Substitutions in a nanobody directed at pyridoxamine 5'-phosphate oxidase

The nanobody covered one face of a helix near the N-terminus of pyridoxamine 5'-phosphate oxidase, together with the start of the following loop. All structures and outcomes described here were computed, and no affinity was measured.

Target sequence: MIEINNLNNSKPYDLFQKYYDKACINKQSNVDAILVSSFNNLDNEVNSRFVNLKYIINNEWIFFSNYQSQKSKDFDTHNQIAANLYWNSIHLQIRIKANIFKTKKDFSDIHFKKRSHKKNILALSSMQSKTIDNYNSVVDNYNKALKLKENNLSRPEYWGGYSFIPYYFEFWSGNEYRLNKREVFENKDGLWNNYILQP

Starting nanobody: QVQLQESGGGLVQAGGSLRLSCAASGYTSGIKLMGWYRQAPGKEREFVAAIARDGYAKYADSVKGRFTISRDNAKNTVYLQMNSLKPEDTAVYYCAASERLDIDNMDYWGQGTQVTVSS

Numbering is sequential along each chain and follows no antibody scheme. All substitutions were made in the nanobody, and each step was compared with the working design, the best found up to that point.

Step 1, Y56D, replaced a CDR2 tyrosine that lay against target K22 and I25 and hydrogen-bonded to N26. The substitution was expected to reduce affinity. No reliable pose emerged, perhaps because a short, charged side chain could not cover the surface beneath the ring.

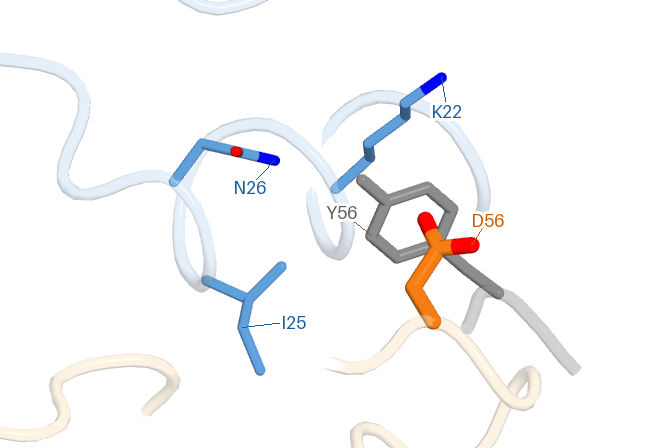
Y56D beside target K22, I25 and N26, with the old side chain gray, the new one orange and target residues blue. Here and below, any dashes link polar atoms that lie close in one sampled model; the text counts only contacts that most of the models share.

In step 2, L33R altered a CDR1 leucine resting on target I25. Predicted affinity fell. The complex could not be modelled with confidence, but arginine was probably a poor partner for the nonpolar isoleucine.

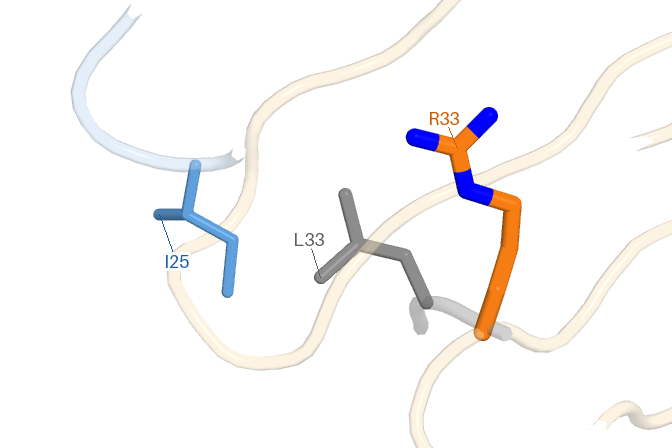
L33R beside target I25.

Step 3 introduced L101R in CDR3, where leucine contacted target D21, C24 and I25. This was also expected to reduce affinity. The binding mode became uncertain, plausibly because a charge had entered a largely hydrophobic contact.

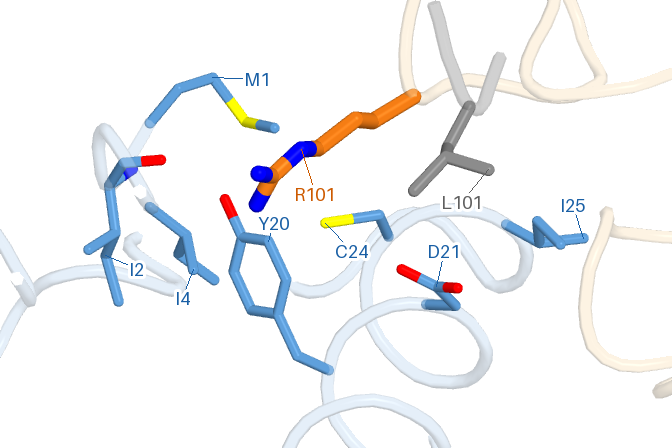
L101R overlaid on the earlier pose, with target Y20, D21, C24 and I25 among the residues drawn.

Step 4, D54K, reversed the charge of a CDR2 aspartate that touched target K18 and sat against the similarly charged D21. The change was expected to enhance affinity greatly and entered the working design. The lysine formed a salt bridge with target D14 and leaned on Q17, while nanobody D102 gained a salt bridge to target K27. Exchanging repulsion for attraction likely explained the gain.

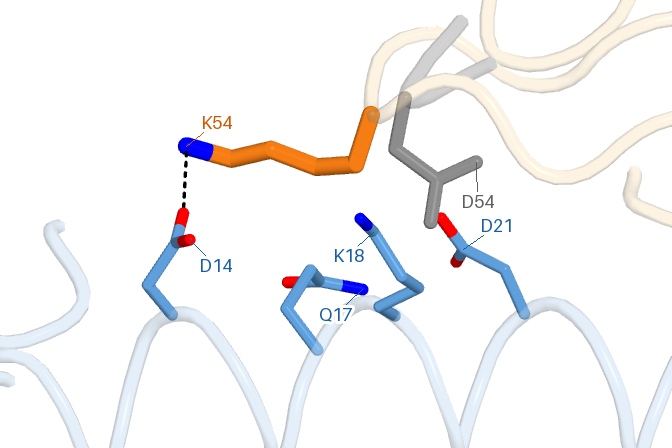
D54K with target D14, Q17, K18 and D21.

Step 5 made S29D at a CDR1 position without lasting target contact. Predicted affinity was essentially unchanged, and serine was retained. The aspartate likewise found no steady partner.

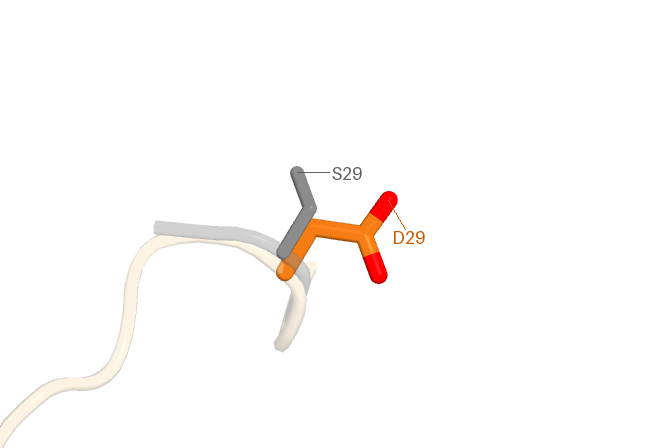
S29D, with no target residue near enough to draw.

Step 6 combined Y56F, K58I and D104N. In CDR2, Y56 and K58 had both touched target I25 and hydrogen-bonded to N26, with Y56 also covering K22; in CDR3, D104 had paired with target K27. Together the substitutions were expected to reduce affinity sharply. No dependable pose remained. Losing several polar interactions was a plausible cause, although their contributions could not be separated.

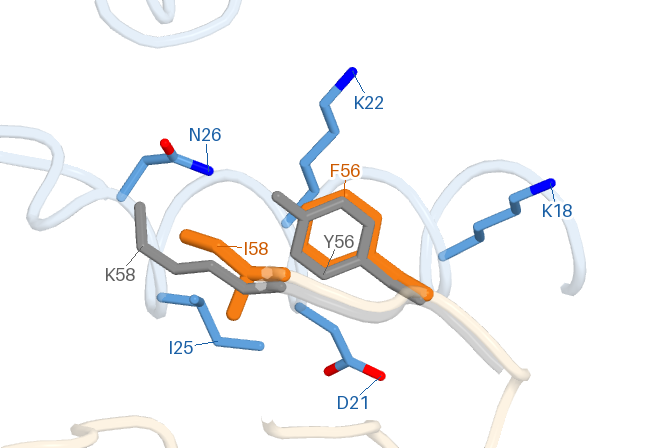
Y56F and K58I with target K18, D21, K22, I25 and N26.

Step 7 tested Y56F alone, removing the hydroxyl from the residue that bonded to target N26. A reduction in affinity was predicted. The ring still rested on target K22 and I25, but the hydrogen bond was gone, suggesting that tyrosine contributed more than packing.

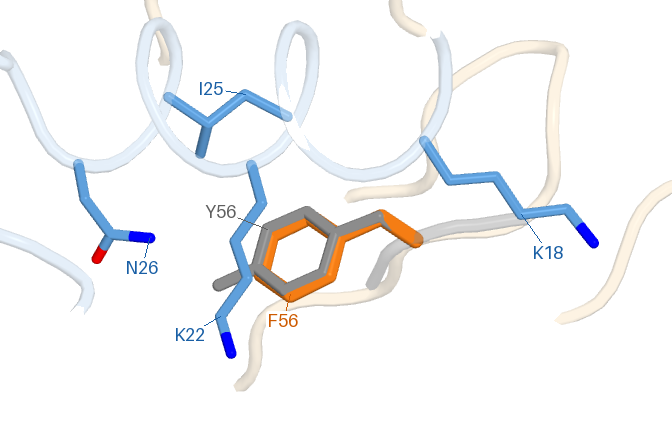
Y56F with target K18, K22, I25 and N26.

Step 8 brought together K54S, A57T and I103L. K54 had engaged target D14 and Q17, A57 in CDR2 had no regular partner, and I103 in CDR3 only grazed target I25. The set was expected to enhance affinity, and all three were carried forward. S54 touched target Q17 and K18 and hydrogen-bonded to D21, L103 settled against target I25, and T57 made no steady contact. These gains apparently outweighed the loss of the salt bridges from nanobody positions 54 and 102 and of K58's packing against target I25, though no single substitution could be credited.

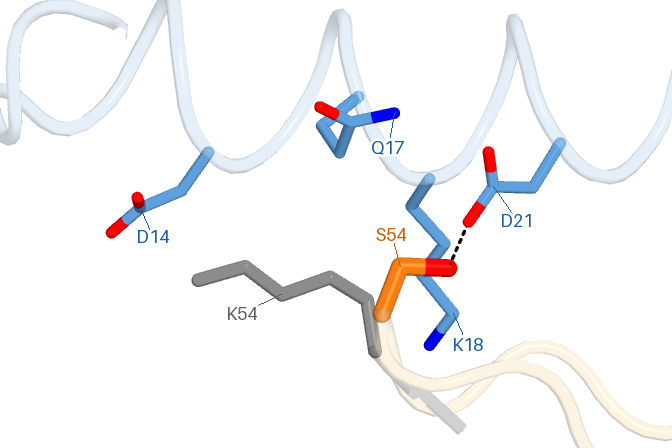
K54S with target D14, Q17, K18 and D21.

In step 9, D104W replaced the aspartate paired with target K27. Affinity was expected to decline relative to the new working design. Tryptophan lay against the lysine, but this packing seemingly did not compensate for the salt bridge.

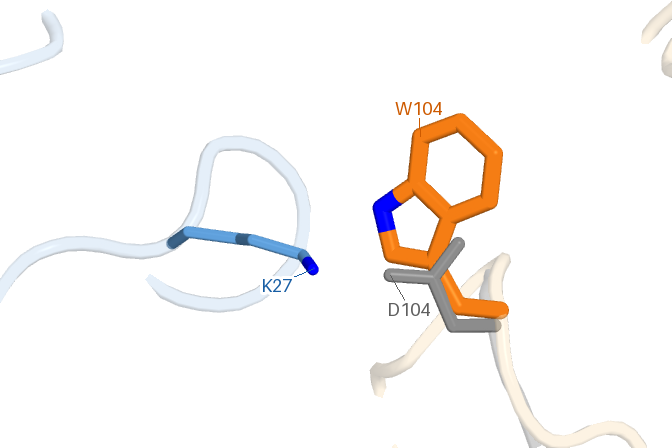
D104W beside target K27.

Step 10 comprised K58E, E99Q and R100Y. K58 had hydrogen-bonded to target N26, whereas the two CDR3 residues had no stable contacts. A large loss of affinity was predicted. E58 merely brushed target I25 and N26, and Q99 and Y100 remained unengaged. Although nanobody D102 regained its bridge to target K27, L33, Y56 and L101 lost their respective interactions with target I25, N26 and Y20. The charge reversal may have unsettled the interface, but it was not tested alone.

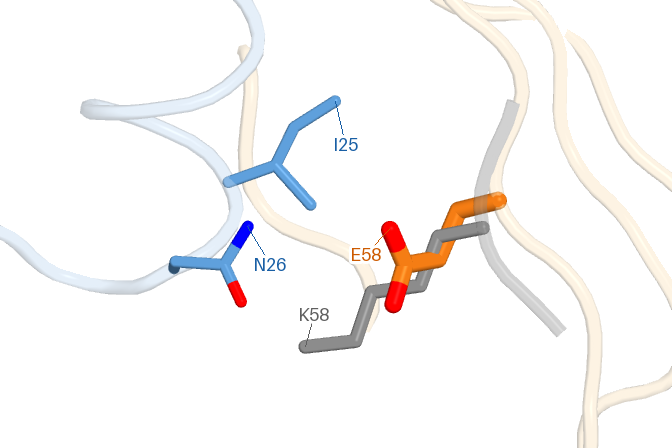
K58E beside target I25 and N26.

Step 11 introduced L33I, S54I and G55V. L33 had contacted target I25, S54 had engaged target Q17, K18 and D21, and the neighbouring G55 had skimmed K18. The combination was expected to reduce affinity markedly. The nanobody could not be placed reliably, and crowding by the branched side chains or loss of the serine's hydrogen bond might have been responsible.

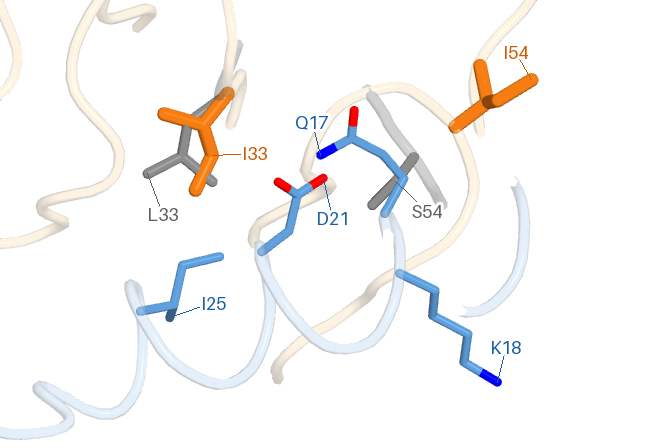
S54I and L33I with target Q17, K18, D21 and I25.

Step 12 repeated L101R, with the leucine now touching target Y20 as well as D21, C24 and I25. Predicted affinity again decreased. Arginine formed a salt bridge with D21 and kept the other contacts except that with I25, suggesting that hydrophobic coverage mattered more here than an added ion pair.

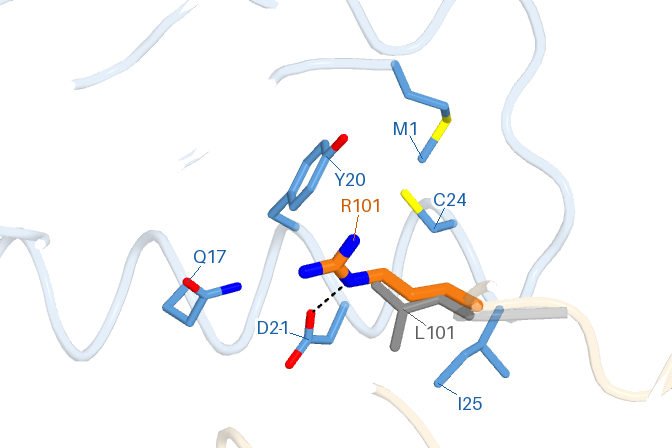
L101R with target M1, Q17, Y20, D21, C24 and I25.

In step 13, A52Y enlarged a CDR2 alanine lying against target D21. This was expected to reduce affinity severely. No trustworthy pose was obtained, possibly because a ring could not fit where a methyl group had met the helix.

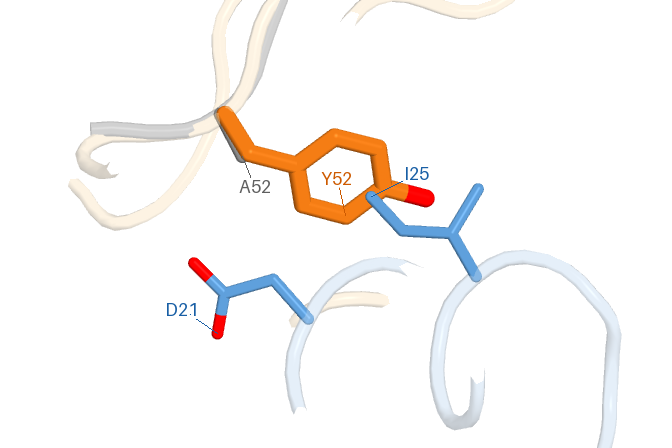
A52Y overlaid on the earlier pose, with target D21 and I25.

Step 14 combined S54G, L101N and D104T, replacing the serine bonded to target D21, the leucine spanning target Y20, D21, C24 and I25, and the aspartate paired with target K27. Predicted affinity dropped steeply. G54 bonded to D21 through its backbone, N101 bonded to D21 while touching C24 and I25, and T104 scarcely reached K27. The new hydrogen bonds presumably could not offset the diminished packing and missing salt bridge.

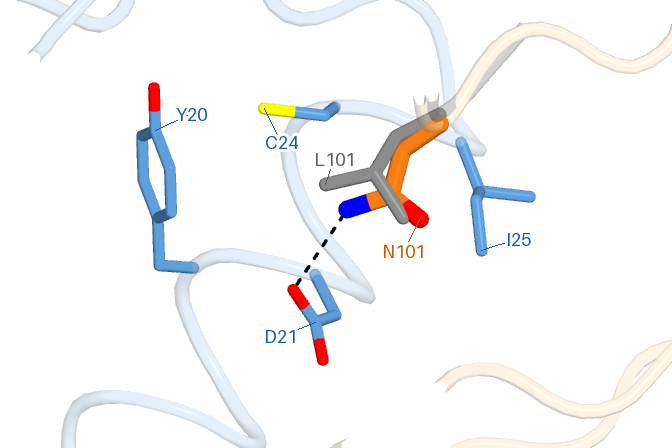
L101N with target Y20, D21, C24 and I25.

Step 15, S54N, changed only the serine that touched target Q17 and K18 and bonded to D21. It was expected to reduce affinity greatly, and the pose became uncertain. Asparagine may have been unable to reproduce the serine's hydrogen-bond geometry; size alone was an inadequate explanation, since lysine had been accommodated earlier.

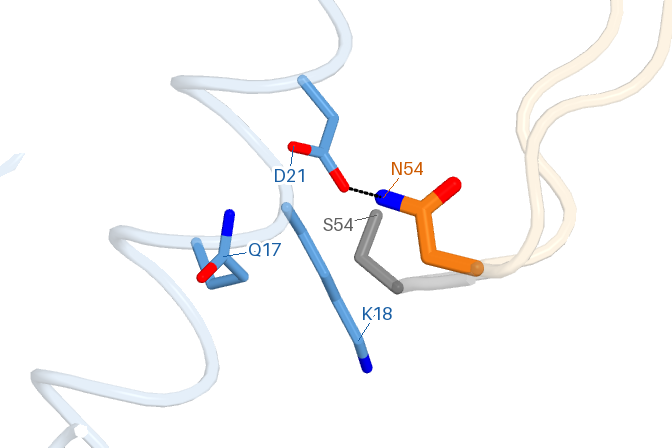
S54N with target Q17, K18 and D21.

Step 16 made G30S in CDR1, where glycine had no persistent contact. No appreciable change in affinity was predicted, and the working design was kept. The serine also stayed clear of the target.

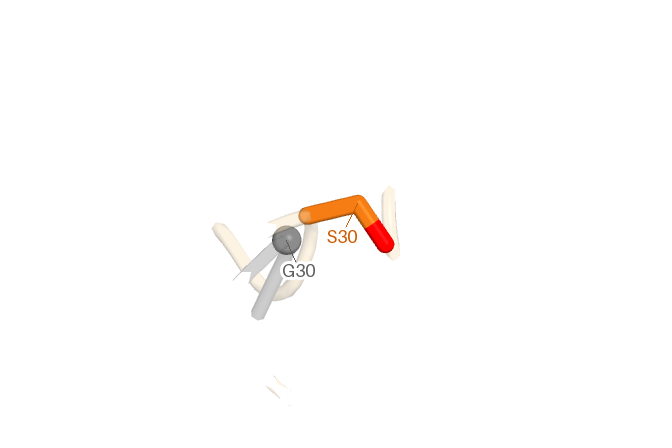
G30S, with no target residue near enough to draw.

In step 17, G55L replaced the CDR2 glycine that lightly touched target K18. Lower affinity was expected. Leucine made the same marginal contact, so the contacts did not explain the result; the loop may have depended on backbone angles that glycine adopts more easily.

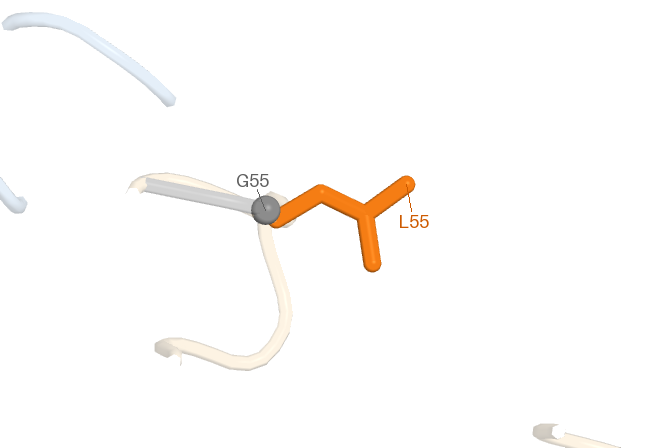
G55L, shown without target residues because none lay close enough.

Step 18 joined A52V, S54F and G55N in the CDR2 segment facing target Q17, K18 and D21. These were expected to reduce affinity substantially. No convincing pose resulted. Added bulk near the helix and loss of the serine hydroxyl were possible causes, but the effects were not isolated.

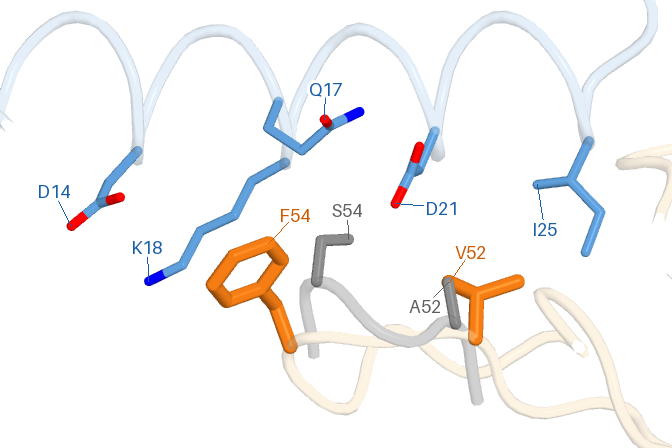
S54F and A52V with target D14, Q17, K18, D21 and I25.

The best design overall was that of step 8, which differed from the start by D54S, A57T and I103L. Its interface was modelled with confidence, and the substitutions together were expected to enhance affinity greatly.

Final nanobody: QVQLQESGGGLVQAGGSLRLSCAASGYTSGIKLMGWYRQAPGKEREFVAAIARSGYTKYADSVKGRFTISRDNAKNTVYLQMNSLKPEDTAVYYCAASERLDLDNMDYWGQGTQVTVSS

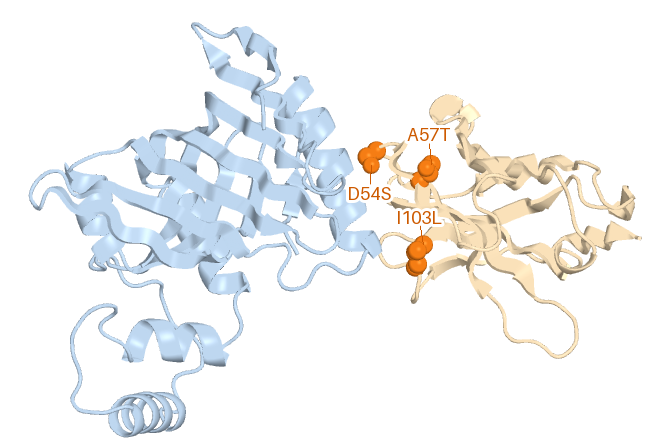
The final complex, with the target pale blue, the nanobody pale orange and side chains that differ from the start as orange spheres.

Overall, the predictions favored nonpolar packing around target I25, supplied by nanobody L33, L101, L103 and the ring of Y56. Around this core they favored polar partners: Y56 and K58 hydrogen-bonding to target N26, and an acidic residue at 104 pairing with target K27. Facing target K18 and D21, the preferred CDR2 had a small alanine at 52, a hydrogen-bonding serine at 54 and glycine at 55, although lysine at 54 also improved on aspartate. The predictions argued against aspartate or asparagine at 54, bulky residues at 52 or 55, arginine at 33 or 101, and giving up either the hydroxyl at 56 or the salt bridge at 104.